# Mutations in a nanobody against a Nonomuraea anti-sigma factor

The target is an anti-sigma regulatory factor (Ser/Thr protein kinase) from Nonomuraea.

Target sequence, possibly a single domain: MKTLRFRLPDLPQVRQFVEEGARGAGMPEEAIADFVIAVNEVATNAVTHGTTDGQVRLWPDGDEIVVEVHDNGIWKPGPMPGSVGGMGLWVARMLALDLSLRVGDHGSTVVMRFQGKG

Starting nanobody, numbered sequentially along the chain: EVQLLESGGGLVQAGDSLRLSCAASGRTFSLSLMGWFRQAPGKEREFVAAIIRSGRASYYADSVKGRFTISRDNAKNTVYLQMNSLKPEDTAIYYCAANDEIYGISGWSSEDADYWGQGTQVTVSS

Co-folded model of the target and the binder:
Amino acid sequence: MKTLRFRLPDLPQVRQFVEEGARGAGMPEEAIADFVIAVNEVATNAVTHGTTDGQVRLWPDGDEIVVEVHDNGIWKPGPMPGSVGGMGLWVARMLALDLSLRVGDHGSTVVMRFQGKG
Amino acid sequence: EVQLLESGGGLVQAGDSLRLSCAASGRTFSLSLMGWFRQAPGKEREFVAAIIRSGRASYYADSVKGRFTISRDNAKNTVYLQMNSLKPEDTAIYYCAANDEIYGISGWSSEDADYWGQGTQVTVSS
């Protein structure tokens, strides 16, 4: 399991972190670009809605890759500021094998599963 | 460095179909998101549809869902908007839009795209 803490200016590092993690877990190159877009969508949401601090965790689970994005704030899924048509998490919802949101006493967590090894 | 050129607009009757094309040129390998916006006379520009580079995820405004289909052909660096069952309220200038690399702000708002085409007019008469 690999973990990275981040804030909004660190999103480029989040993208590199998950790209390297996906490659290391055997995700095909053609899938990595879509995966990074999806995870960045969730990571951006975590640090732009009610909190400035996020944490991303990534680990392989069989032929899948599990990604967990956590924030310490009170986060509600919804349109990004300036968004049109309620486009929150649409890439992640379309591309992940599974996506779940947990809201708890210590913040919110989005857990996603993606196809890893092809 | 990236240029977007729309084509395929025209005058049609309600119920007709029309296909718009947007050809991208320049540094197109960095485009992670492409899509369409439209602007009717006297109204704000509004989102229509978006598609990621792989074509595996797409999203539509509620007003066009089920009638419009966005697709892309990466070999031609071209994005298409198939517009079926056209209505007079679909009359607008349709703009192609794209984001460089992977992001602007996550998702799109009406004013967030990195690149814009010059637009193509679609007029739907009753």

All structures and binding outcomes described here are computed predictions, and none has been measured.

## Step 1

Gly104Gln and Ile105Val, both in CDR3, are together predicted to stabilize the complex. Neither original residue holds a steady contact with the target. Val105 now rests against target Ile37 and Val91, while Gln104 grazes target Asn40 and Thr44. The new hydrophobic contact may outweigh the packing lost by binder Ala50 and Ile102, although the two mutations are not tested separately. This design becomes the running best.

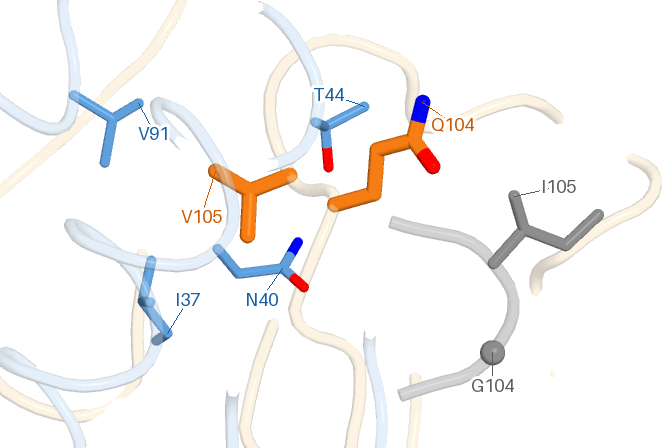
Ile105Val and Gly104Gln (old side chains gray, new orange) with target Ile37, Asn40, Thr44 and Val91 (blue), the old binder overlaid on the new pose. Each close-up shows one of several predicted models, with close polar atoms joined by dashes; the discussion ignores those that don't recur across predictions.

## Step 2

Ile52Thr in CDR2 and Tyr103Arg in CDR3 are predicted to destabilize the complex. Thr52 keeps the contact with target Ile37 but loses Leu95. Tyr103 lies against target Arg15, Val36, Ile37 and Asn40, with a backbone hydrogen bond to Asn40, whereas Arg103 only brushes Asn40 and Glu41. The binder shifts, and its Ile102 takes over much of the vacated patch, apparently without making up the loss. Neither mutation is kept.

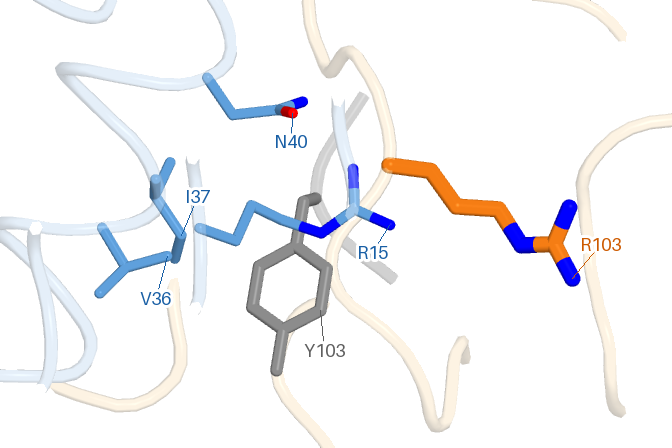
Tyr103Arg with target Arg15, Val36, Ile37 and Asn40.

## Step 3

The combination of Ile52Trp, Ser54Val, Ser58Val and Ser106Arg is predicted to destabilize the complex severely. The variant cannot be placed reliably, so its contacts are unknown. Valine cannot reproduce the Ser54 hydrogen bond to target Asp34 with its side chain, and the bulky tryptophan and arginine may crowd the interface. The running best is unchanged.

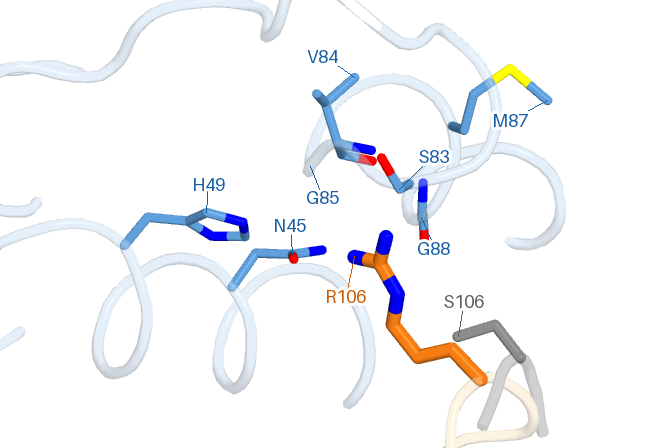
Ser106Arg overlaid on the earlier pose, near target Asn45, His49, Met87 and Gly88.

## Step 4

With Arg56Gln, Ile102Trp, Gln104Ser and Ser106Tyr, the prediction is a large destabilization, and the set is dropped. No dependable binding mode emerges. Neutral glutamine cannot keep the salt bridge from Arg56 to target Asp34, and tyrosine may not fit where Ser106 lightly meets target Glu41 and Gly88.

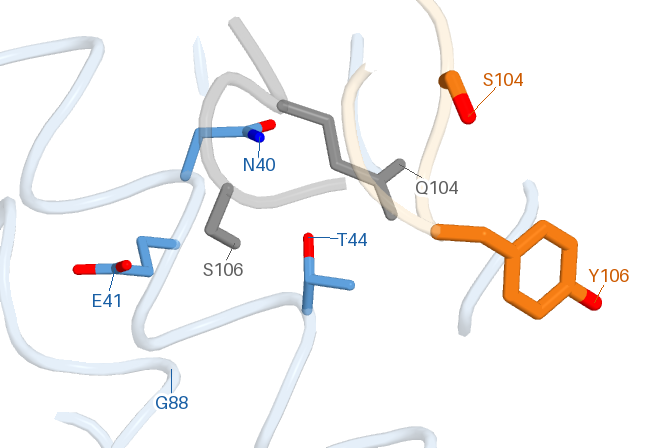
Ser106Tyr and Gln104Ser overlaid on the earlier pose, with target Asn40, Glu41, Thr44 and Gly88.

## Step 5

Ser54Gly, Ala57Gly, Ser58Asp and Ser106Asp are predicted to destabilize the complex strongly, leaving its geometry uncertain. The glycines remove the side chains that hydrogen-bond to target Asp34 (Ser54) and sit against target Met94 and Leu95 (Ala57). Asp106 could also be repelled by target Glu41. None is carried forward.

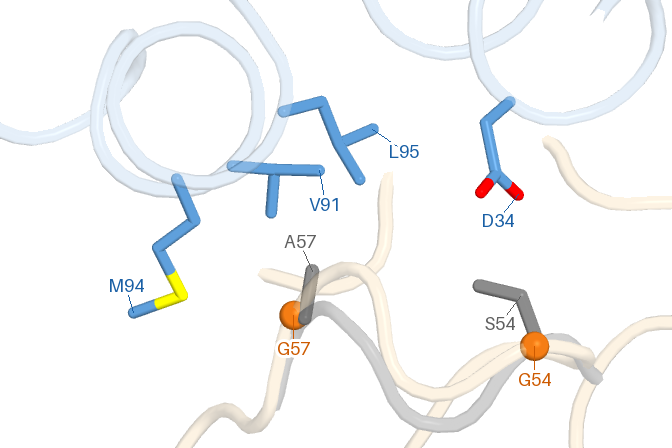
Ala57Gly and Ser54Gly overlaid on the earlier pose, with target Asp34, Val91, Met94 and Leu95.

## Step 6

Introducing Ser54Pro, Ser58Arg, Tyr103Asn and Ser106Gly is predicted to destabilize the complex greatly, so the running best stands. Without a trustworthy structure, the cause can only be inferred. The set removes both the serine hydroxyl facing target Asp34 and the aromatic ring covering target Arg15, Val36 and Ile37.

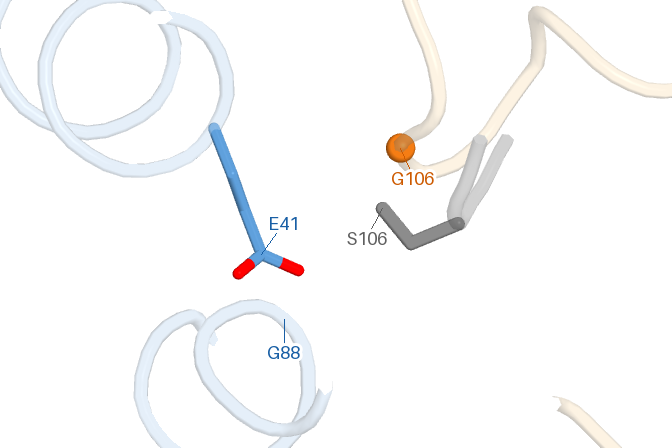
Ser106Gly overlaid on the earlier pose, with target Glu41 and Gly88.

## Step 7

Tyr103Asp alone is predicted to destabilize the complex and is not kept. The tyrosine's broad contact with target Arg15, Val36, Ile37 and Asn40 gives way to a glancing one with Thr44, and binder Val105 loses target Ile37. Binder Ala50, Tyr59 and Ile102 gain contacts, but these do not compensate. A short, charged side chain seems a poor substitute for the ring that covers this partly hydrophobic patch.

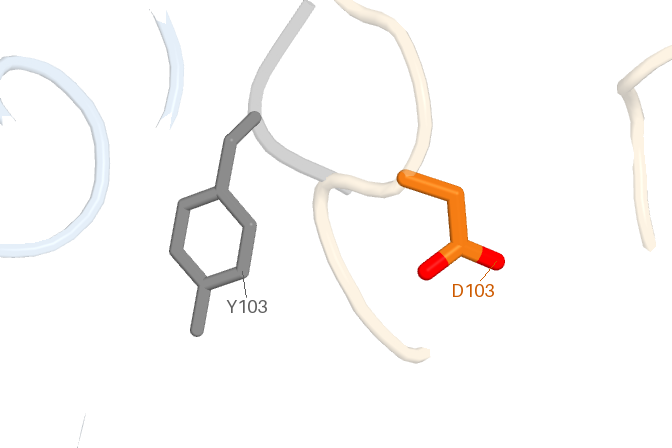
Tyr103Asp, with the old binder overlaid on the new pose.

## Step 8

Together, Arg56Pro, Ser58Val, Tyr103Asp and Ser106Glu are predicted to destabilize the complex severely, and no reliable arrangement is found. Beyond the already unfavorable Asp103, the set removes the salt bridge to target Asp34 and may bring a like charge close to target Glu41. The step 1 design remains the running best.

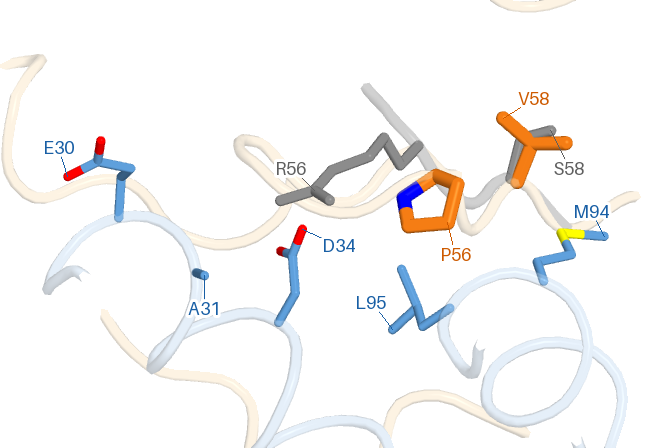
Arg56Pro and Ser58Val overlaid on the earlier pose, near target Asp34, Met94 and Leu95.

## Step 9

Leu33Val, Ser58Thr, Ile102Tyr and Tyr103Val are predicted to stabilize the complex. In effect, the CDR3 tyrosine moves back one position. Where Ile102 only skims target Ile37, Tyr102 covers Arg15, Val36 and Ile37, and the smaller Val103 makes light contact with target Asn40 and Glu41. This suggests that the patch favors an aromatic ring, which need not come from position 103.

Binder Gln104 gains packing against target Glu41 and a hydrogen bond to its backbone. In this design Gln104 also hydrogen-bonds to target Asn45, and binder Val105 and Ser106 both hydrogen-bond to Glu41. Binder Tyr59 picks up target Val91, while Val105 gives up target Ile37.

Val33 in CDR1, like the leucine before it, has no persistent contact, and Thr58 merely grazes target Trp90 and Met94. No single mutation can be credited, and all four enter the running best.

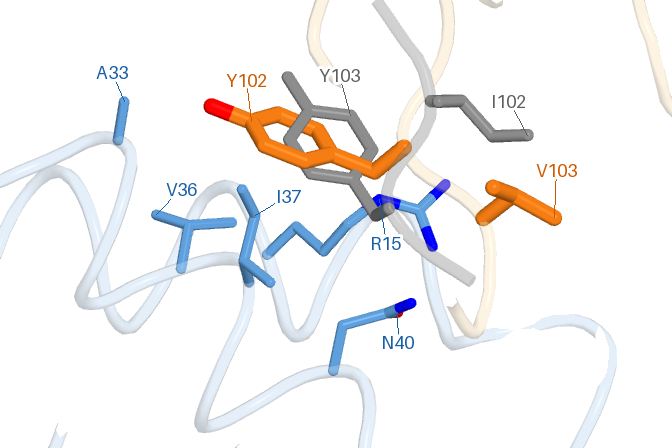
Tyr103Val and Ile102Tyr with target Arg15, Ala33, Val36, Ile37 and Asn40.

## Step 10

Tyr102Ile, Val103Tyr, Gln104Gly and Val105Tyr bring a large predicted destabilization. The first three restore starting residues, but the binder now sits differently. Ile102 hardly reaches target Arg15, and Tyr103 and Gly104 have no lasting contacts. Tyr105 lies against target Thr44 instead of Val91, and the hydrogen bonds from binder positions 104 to 106 to target Glu41 disappear. New CDR2 packing on target Trp90 and Val91 appears insufficient to offset this, and the set is discarded.

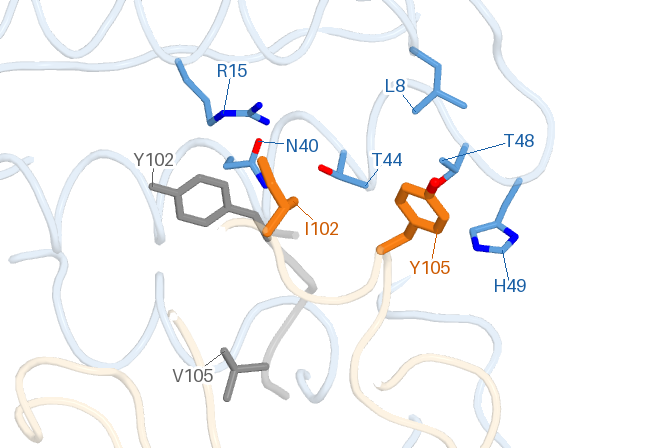
Val105Tyr and Tyr102Ile near target Arg15, Asn40 and Thr44, with the old binder overlaid on the new pose.

## Step 11

On its own, Val103Phe is predicted to destabilize the complex strongly. Val103 only brushes target Asn40 and Glu41, and the variant yields no reliable contacts to compare. Since tyrosine is accommodated here when position 102 is isoleucine, the difficulty may be a second ring beside Tyr102. Val103 stays.

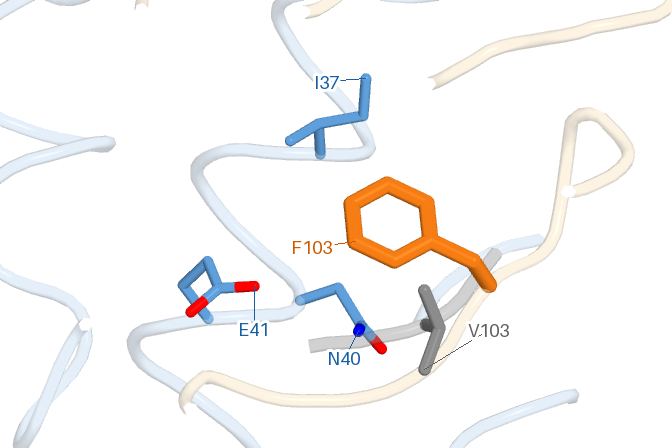
Val103Phe with target Ile37, Asn40 and Glu41.

## Step 12

Pairing Thr58Ser with Ser106Asn is predicted to destabilize the complex greatly, and the binder's placement becomes uncertain. Earlier designs tolerate Ser58, so suspicion falls on position 106. Ser106 hydrogen-bonds to target Glu41 through both backbone and side chain, a geometry that the longer asparagine may not match. Neither mutation is retained.

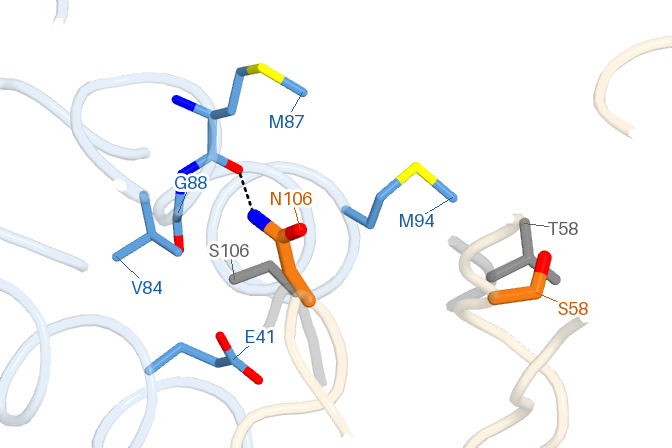
Ser106Asn and Thr58Ser near target Glu41, Met87, Gly88 and Met94.

## Step 13

Ile52Pro and Val105Thr are predicted to destabilize the complex severely, with no credible binding mode. Proline may distort CDR2 where Ile52 meets target Ile37 and Leu95. Threonine resembles valine in shape but would put a hydroxyl near hydrophobic target Val91. Both are dropped.

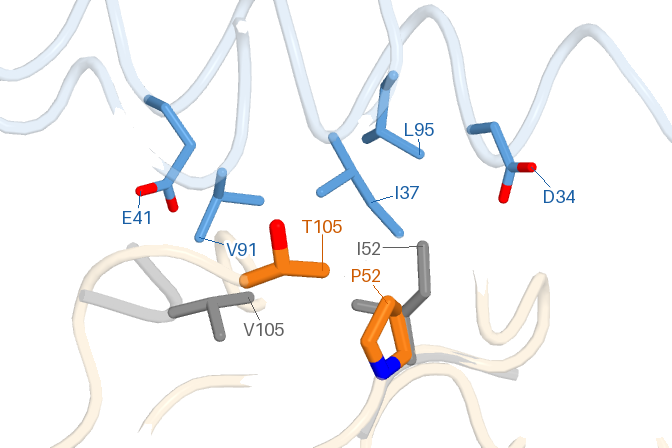
Ile52Pro and Val105Thr overlaid on the earlier pose, near target Ile37, Glu41, Val91 and Leu95.

## Step 14

For Ile52Leu with Ser106Gly, a large destabilization is predicted, and the running best holds. The new contacts cannot be assigned. Glycine lacks the hydroxyl that bonds to target Glu41 and may loosen CDR3, while leucine presents a different shape to target Ile37 and Leu95.

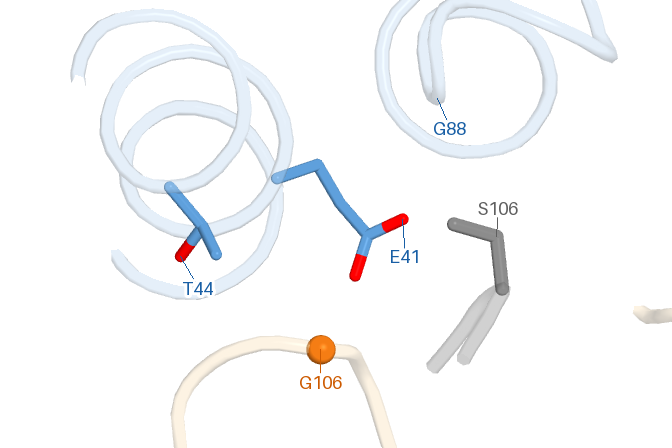
Ser106Gly overlaid on the earlier pose, with target Glu41, Thr44 and Gly88.

## Step 15

Ile52Leu and Val105Ile are predicted to destabilize the complex strongly and are not kept. Both preserve the hydrophobic character facing target Ile37, Leu95 and Val91, yet no dependable structure results. The contacts do not explain so large an effect, though the fit may be sensitive to branching and size.

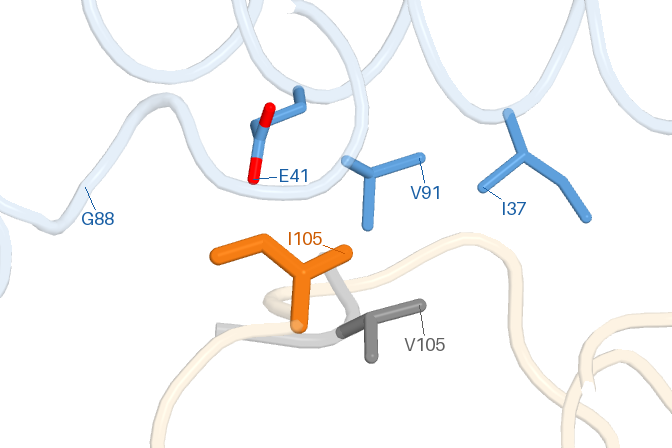
Val105Ile with target Ile37, Glu41, Gly88 and Val91.

## Step 16

The single mutation Ser54Tyr is predicted to destabilize the complex greatly. Ser54 hydrogen-bonds to target Asp34, whereas the variant has no well-defined placement. Tyrosine carries its hydroxyl much farther from the backbone, on a ring that probably cannot fit while keeping this bond. Ser54 is retained.

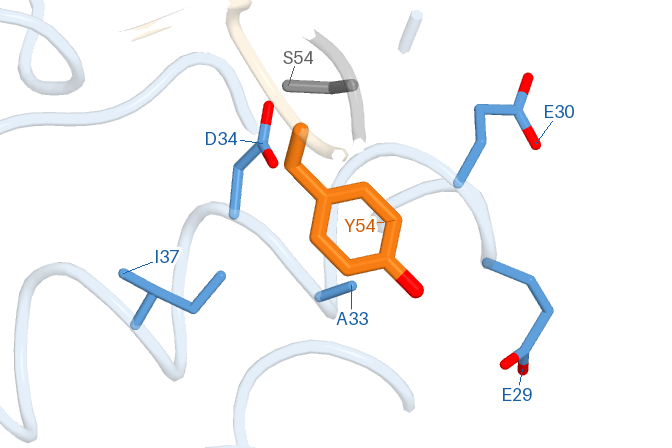
Ser54Tyr overlaid on the earlier pose, near target Glu30, Ala33, Asp34 and Ile37.

## Step 17

Combining Ile52Thr, Tyr102Ile, Gln104Gly and Val105Phe is predicted to destabilize the complex severely, leaving the interface unresolved. The set removes the ring on target Arg15, Val36 and Ile37 and the amide that bonds to target Glu41 and Asn45. It also alters two hydrophobic contacts, and any of these changes could contribute. The step 9 design remains the running best.

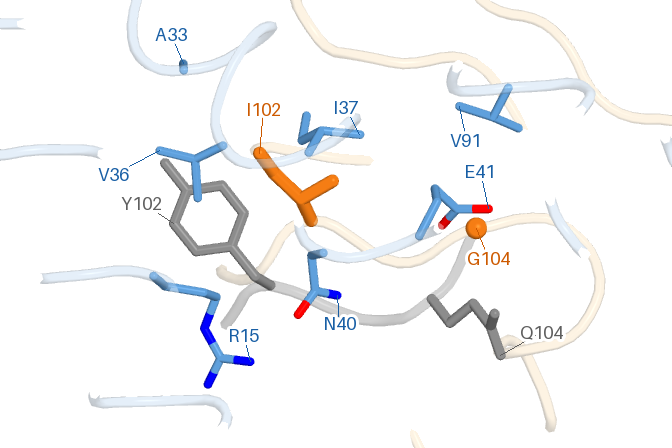
Tyr102Ile and Gln104Gly overlaid on the earlier pose, near target Arg15, Val36, Ile37 and Glu41.

## Step 18

Ser32Val in CDR1 is predicted to stabilize the complex and joins the running best. Serine and valine both make only marginal contact with target Ile37, so the contacts do not account for the gain. A nonpolar side chain may simply suit that neighbor better.

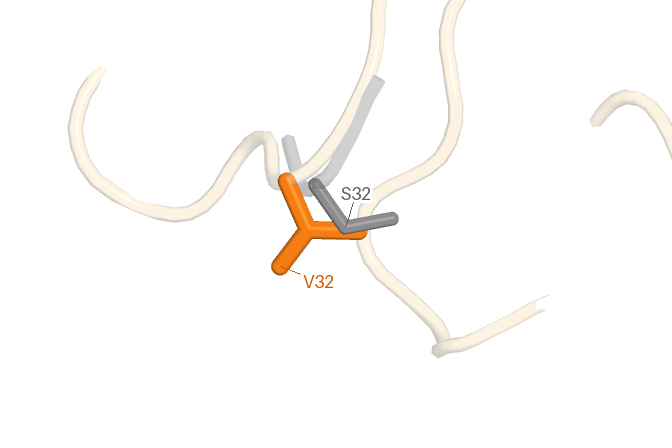
Ser32Val in the binder.

## Final design and what the target favors

The best design carries Ser32Val, Leu33Val, Ser58Thr, Ile102Tyr, Tyr103Val, Gly104Gln and Ile105Val. It is predicted to form a far more stable complex than the starting nanobody, with a confidently modelled interface.

Final sequence: EVQLLESGGGLVQAGDSLRLSCAASGRTFSLVVMGWFRQAPGKEREFVAAIIRSGRATYYADSVKGRFTISRDNAKNTVYLQMNSLKPEDTAIYYCAANDEYVQVSGWSSEDADYWGQGTQVTVSS

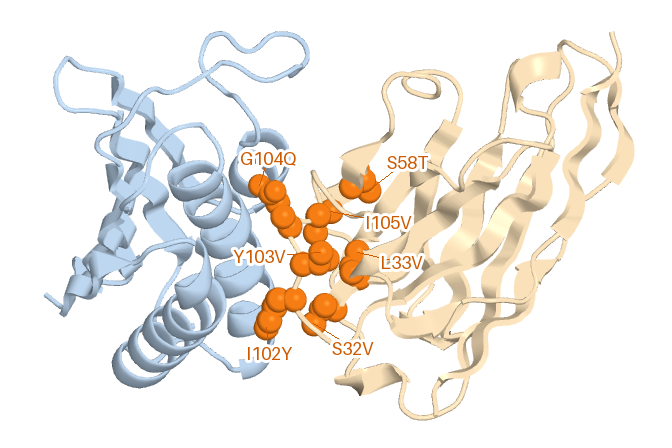
The final complex, with the target pale blue, the binder pale orange and the side chains that differ from the start as orange spheres.

In CDR3, the predictions favor one aromatic ring over target Arg15, Val36 and Ile37, supplied by Tyr102 with the smaller Val103 beside it. They also favor hydrogen bonds centered on target Glu41, from the Gln104 amide, the Val105 backbone and the Ser106 backbone and hydroxyl. Gln104 additionally reaches target Thr44 and Asn45, and Val105 offers a compact hydrophobic side chain to target Val91.

In CDR2, the favored partners for target Asp34 are a small hydrogen-bond donor, Ser54, and a positive charge, Arg56. Binder Ile52, Ala57 and Tyr59 cover the hydrophobic surface formed by target Ile37, Trp90, Val91, Met94 and Leu95. In CDR1, valine is preferred to serine at position 32.

Single mutations argue against a bulky ring at binder position 54, a second ring at 103 beside Tyr102, and exchanging the patch-covering tyrosine for aspartate. Every variant that alters Ile52, Arg56 or Ser106 is also predicted to bind less well, but each carries other mutations, so the case for preserving those three is less direct.